Side-chain replacements in a minibinder against a DtxR-type domain

The site on this HTH dtxR-type domain-containing protein from Thermoprotei posed a mixed chemical problem: its helices and loops present nonpolar side chains, which favor burial, among charged ones, which need water or a polar partner. All structures and binding outcomes described here were computed, not measured.

Target sequence: MKAESSLGITELSDCEMKYILAIFELGGDSRPIKISDLSKHLNLALPTVSIMVRKLAKRGLTCVVKRGYVTLTGNGCVLARMLIHAHGILEHIFVKAGLTPNEACCIASRIQNKVPYTVIMELWEKMGKPLECPHGIPMVKKEGRVCPCNFCKD

Starting binder, 88 residues: MEKLTKDKLRVAILIAQHLLPEAKGKATKEQIIRAIILMFDALGDEELVKEVEDFKKKTSDSPSDEESKKQIIEFLEKMIKELEKALN

Co-folded model of the target and the binder:
Amino acid sequence: MKAESSLGITELSDCEMKYILAIFELGGDSRPIKISDLSKHLNLALPTVSIMVRKLAKRGLTCVVKRGYVTLTGNGCVLARMLIHAHGILEHIFVKAGLTPNEACCIASRIQNKVPYTVIMELWEKMGKPLECPHGIPMVKKEGRVCPCNFCKD
Amino acid sequence: MEKLTKDKLRVAILIAQHLLPEAKGKATKEQIIRAIILMFDALGDEELVKEVEDFKKKTSDSPSDEESKKQIIEFLEKMIKELEKALN
């Protein structure tokens, strides 16, 4: 078990998850990104986004830099990758049940921060340790990418 | 359900809760049943799998899509309540 530190995906609210994944999607795991670009990506007012980015920074998940830029910390990147992995595994189960990939993706996006990662890892093994989600998007290690439905609530 | 951890029970409840809107929407009874069976089998709960299979048998002669939808919604609601009771 990772220490009982901030690395638990179930300790993220839905809102925190959306921000972490959005920053990751915009490349904020490897370089600072503009908070204004994050605001556009999330379709939220800039003051709202700025407040949440600073809250995440206080949790050690983001780093706010000069001139309105943000990046994910190492811990933020780990959580983003765990969320991506969780999403893809949950998708696989629902697709195997006969749901369309889009339906599976919608359910996964709603619960990926609510399933303990230890359970996700057990499910991954039972599913044969796939490396990509059913959409063919990498979900494991540094190749993992965010599925588009993580940013759609409807 | 001898060794099913509280974490796995919480996951079972979570899955059932999030399948409920799908059952009210586009998902068929058969798709929902299969999703539940696959998840509970993966979680290692044979008793829950048997309970779902019994439900499938009891309702296999449903004559309409409307009745099938009602049956699976009621089943999911009952299952959630029973699982929540087992968690406590």

The binder met the site with helices 1 and 2. Each variant was compared with its parent, the best design up to that point.

The first variant combined R34K and A42N, and its predicted binding was weaker than the parent's. In helix 2, K34 still touched target A97 but lost arginine's hydrogen bond to the target K96 backbone. N42 reached target L123 and formed a backbone hydrogen bond with K126, while binder M39 lost L123. Placing a polar amide against leucine may have been costly, although the replacements were not separated.

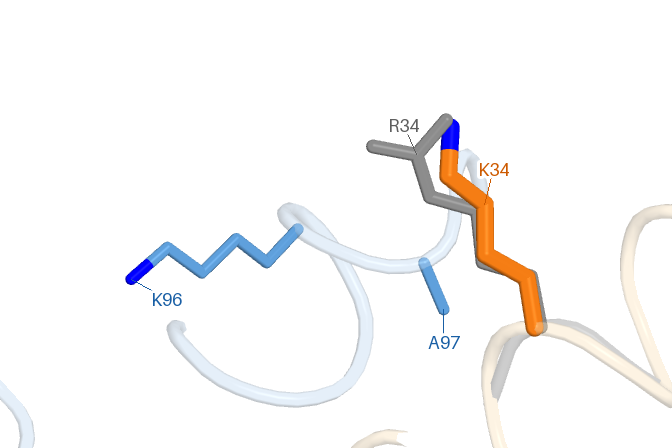
R34K beside target K96 and A97, with the old side chain in gray, the new one in orange and target residues in blue. Dashes in these pictures mark polar contacts in a single prediction; the discussion ignores those that don't recur across predictions.

The K8H/H18Y variant was expected to bind far more weakly. In helix 1 of the parent, K8 formed a salt bridge with target E122, and H18 lay against target R110 and I111. The variant could not be placed reliably, so a lost charge pair and crowding by tyrosine remained only possible causes.

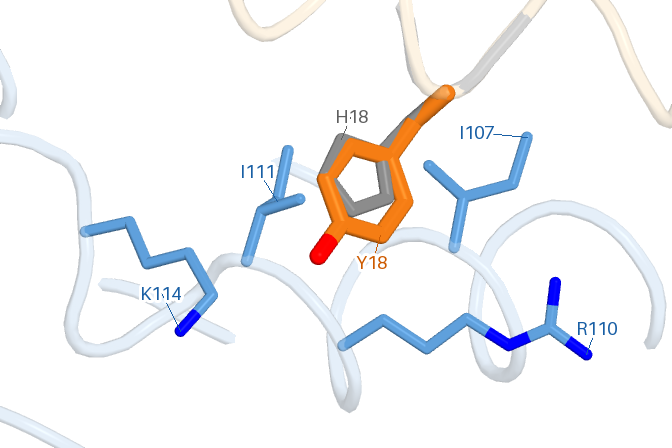
H18Y with target I107, R110, I111 and K114.

The R34K/L43H variant was predicted to bind much as the parent did. K34 again lost the hydrogen bond, while H43 rested on target V119, which leucine had only grazed. The binder shifted, gaining contacts with target F94 and I93 but losing its K8 salt bridge and the packing of V11 on target V115 and V119. These changes may have offset one another.

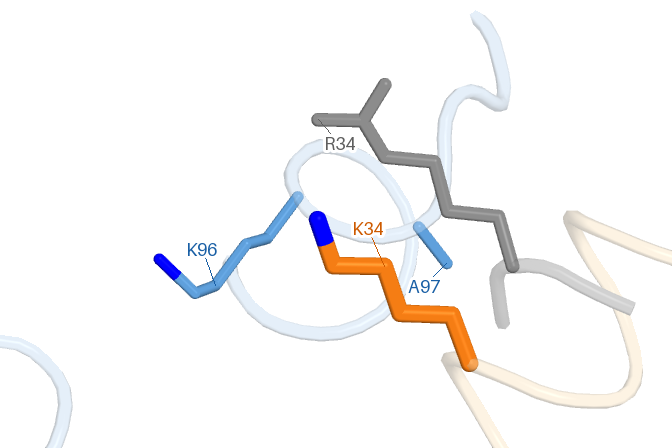
R34K near target K96 and A97.

With H18N and L38I, modelled binding improved, and this variant became the parent. N18 kept histidine's contact with target I111 and made two hydrogen bonds with R110, one involving backbone. I38, in helix 2, lay on target K96 and A97 as leucine had. A compact amide plausibly suited the polar arginine, but neither replacement was tested alone.

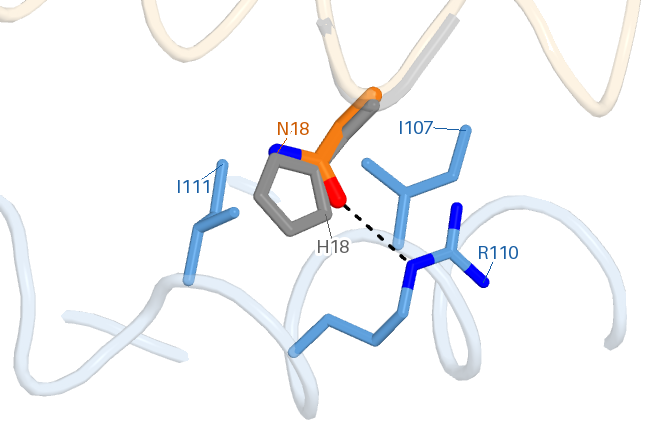
H18N with target I107, R110 and I111.

A42L increased predicted affinity and was carried forward. Alanine had scarcely reached target L123 and K126, whereas leucine packed against both, added I93 and M127, and made a backbone hydrogen bond with K126. A close approach between like charges, binder E22 and target E103, also disappeared. This single replacement probably filled a nonpolar hollow, to which leucine was better matched than the earlier asparagine.

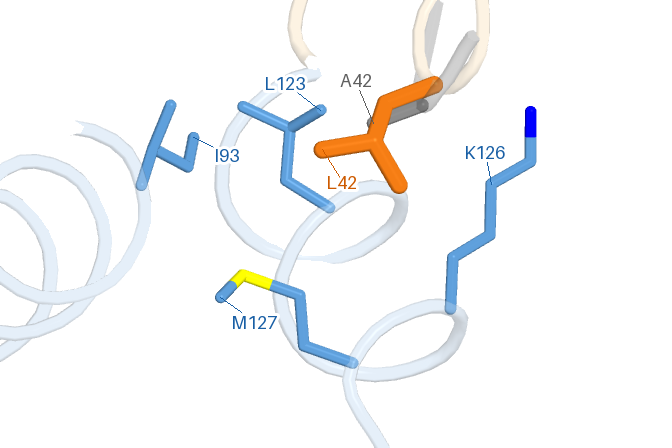
A42L among target I93, L123, K126 and M127.

For D7G/N18E, computed binding was far weaker than the parent's. G7, in helix 1, largely gave up aspartate's contact with target P116. E18 touched target I107 and I111 and exchanged asparagine's hydrogen bonds for a salt bridge with R110. Binder Q31 and R34 also lost contacts. Glycine may have loosened the helix, or the carboxylate may have been poorly solvated beside two isoleucines.

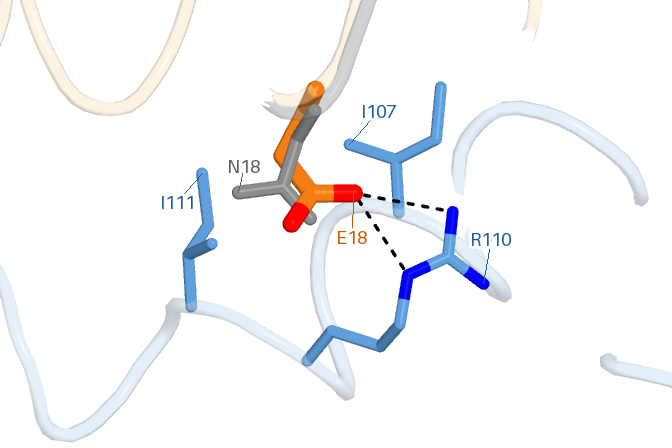
N18E with target I107, R110 and I111.

The K8P/L43M variant was also expected to bind far less tightly. P8 lost the salt bridge to target E122, and M43, like leucine, remained at the fringe of the interface. Along helix 1, V11 lost target V115, I15 lost F94, and N18 lost its backbone hydrogen bond. This pattern was consistent with proline distorting the helix.

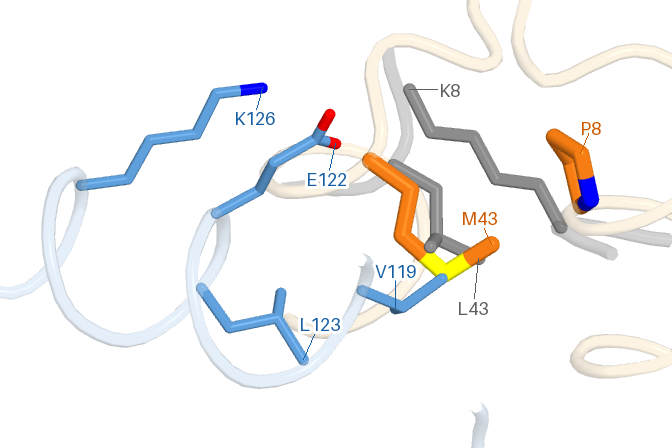
L43M and K8P with target V119, E122, L123 and K126.

A27L with A35R was predicted to bind far less avidly than the parent. Loop residue 27 lost its faint contact with target L99. In helix 2, where alanine had just brushed target F94 and A97, R35 lay on A97 and L99 and hydrogen-bonded to the G98 backbone. Despite some new contacts elsewhere, binder L14 lost target I111 and I15 lost F94, suggesting that the long arginine displaced helix 1.

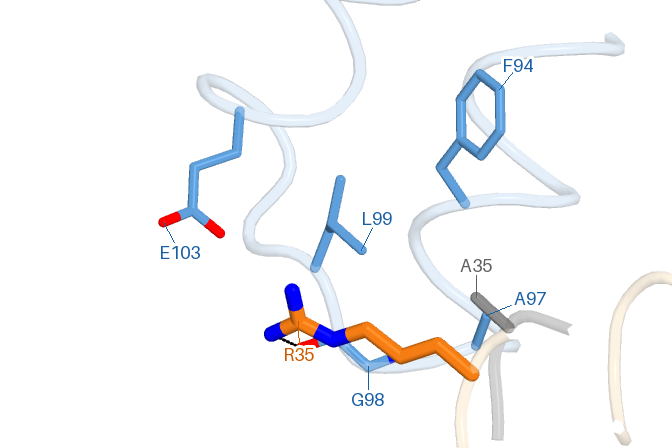
A35R with target F94, A97, G98, L99 and E103.

Modelled binding was weaker for L19K/E22W, both in helix 1. L19 had packed on target F94, whereas K19 only grazed the like-charged R110. W22 kept neither glutamate's salt bridge with R110 nor its contact with I107, and N18 lost both hydrogen bonds. The pair apparently sacrificed nonpolar packing and charge complementarity together.

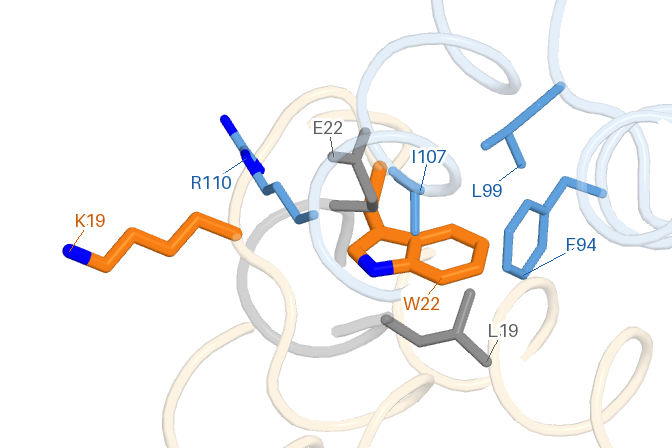
E22W and L19K with target F94, L99, I107 and R110.

V11Y with L19V sharply reduced predicted affinity, and no dependable binding arrangement emerged. In the parent, V11 sat against target V115 and V119, and L19 against F94. Tyrosine may have been too bulky for the first position, or valine too short for the second.

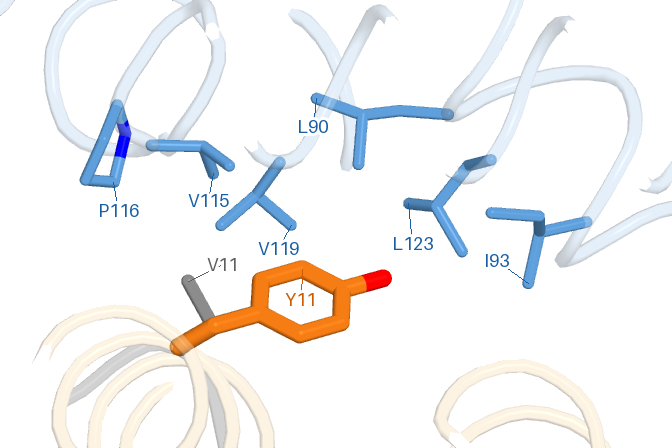
V11Y with target L90, I93, V115, P116, V119 and L123.

For L43F/E82K, computed binding was stronger, and both replacements were retained. F43 packed on target V119 and L123, where leucine had made only marginal contact. Residue 82, in helix 4, had no persistent target contact in either form. The aromatic ring was therefore the likelier contributor, though an effect of the charge reversal could not be excluded.

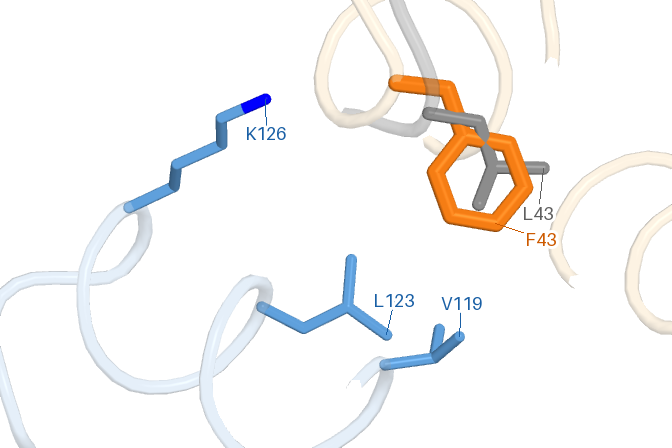
L43F with target V119, L123 and K126.

The R34A/I38S variant was expected to bind far more weakly. A34 still touched target A97 but lost the hydrogen bond that arginine made to its backbone in this parent. S38 gave up most of isoleucine's packing on target K96 and A97, and N18 lost its backbone hydrogen bond. Shortening both side chains probably left this edge of the site poorly covered.

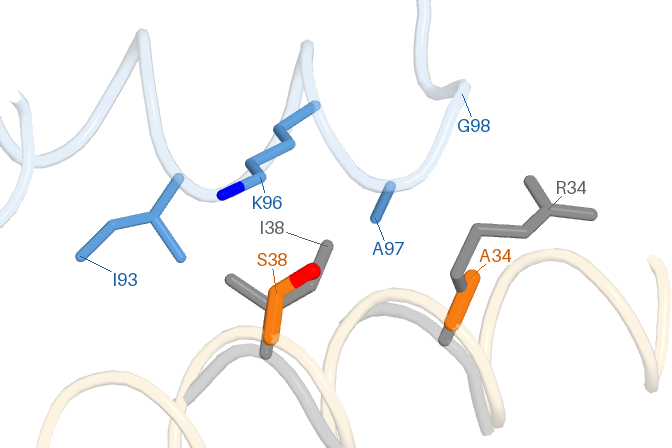
R34A and I38S with target I93, K96, A97 and G98.

N18Q with R34A was predicted to bind about as well as the parent, which was kept. Q18 retained one hydrogen bond to target R110 and packed on I107 as well as I111, while A34 again lost its hydrogen bond. Unless glutamine compensated, R34 was dispensable, which pointed to I38S as the main liability in the preceding variant.

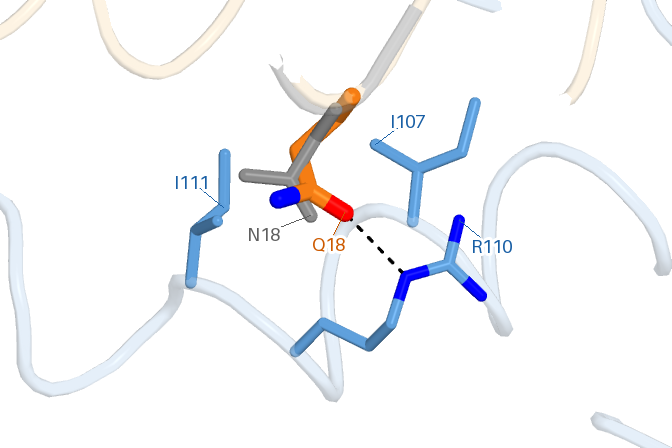
N18Q with target I107, R110 and I111.

With I36L and M39L, modelled binding improved, giving a new parent. Neither helix 2 position held a persistent target contact in the parent or the variant, and the only gain was binder L42 packing on target K126. The contacts did little to explain the result, although leucine may have adjusted the binder's internal packing.

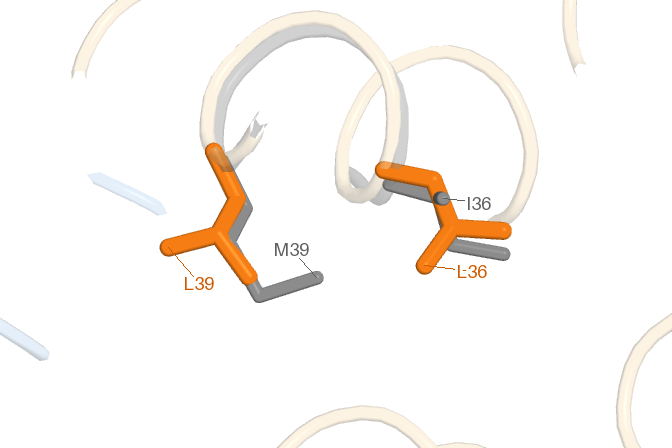
I36L and M39L, with no target residue near enough to be drawn.

L14K with I38L lowered predicted affinity. In helix 1, K14 lost leucine's contact with target I111 and retained only the like-charged K114. L38 lay on target I93 and K96 instead of K96 and A97. Lysine seemed the poorer chemical match, but the earlier gain had included the reverse change at position 38, so either could have contributed.

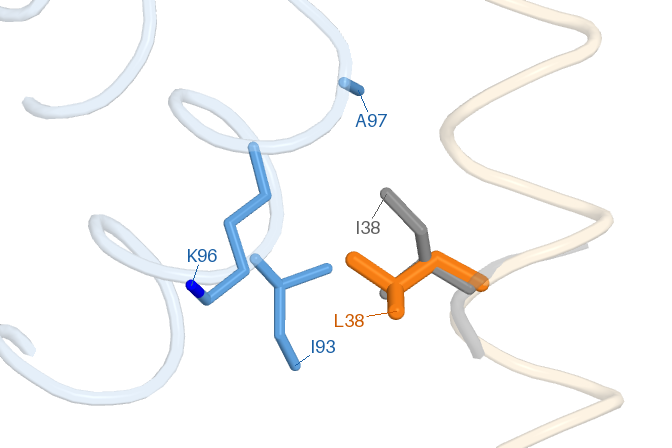
I38L with target I93, K96 and A97.

The best design overall was the I36L/M39L variant, which also carried H18N, L38I, A42L, L43F and E82K. It was predicted, with a confidently modelled interface, to bind far better than the starting design.

Final binder: MEKLTKDKLRVAILIAQNLLPEAKGKATKEQIIRALIILFDLFGDEELVKEVEDFKKKTSDSPSDEESKKQIIEFLEKMIKKLEKALN

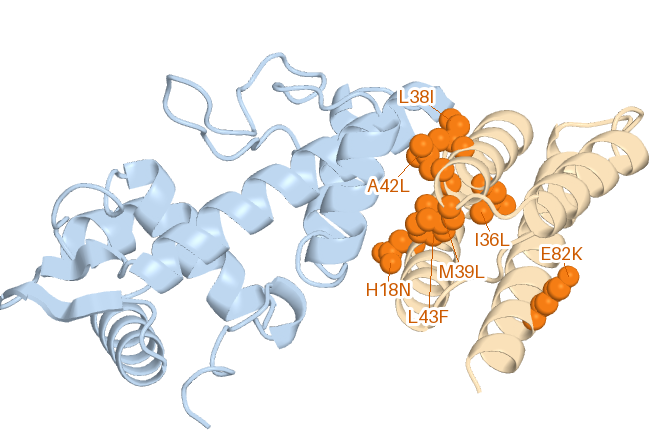
The final complex, with the target in pale blue, the binder in pale orange and side chains that differ from the start as orange spheres.

The predictions favored nonpolar binder side chains sized to the target surface. On helix 1, these were V11 against target V115 and V119, L14 against I111, and I15 and L19 against F94. On helix 2, they were I38 against target K96 and A97, F43 against V119 and L123, and, with the most direct support, L42 among I93, L123, K126 and M127. Favored polar partners were K8 for target E122, and both E22 and a neutral amide at position 18 for target R110. Binder D7 on target P116 and Q31 on the G98 loop completed the interface, while R34 appeared replaceable. On evidence from paired replacements, the predictions argued against glycine or proline in helix 1, bulky residues at 11, 18, 22 or 35, glutamate at 18, lysine at 14 or 19, and small polar residues at 38 or 42.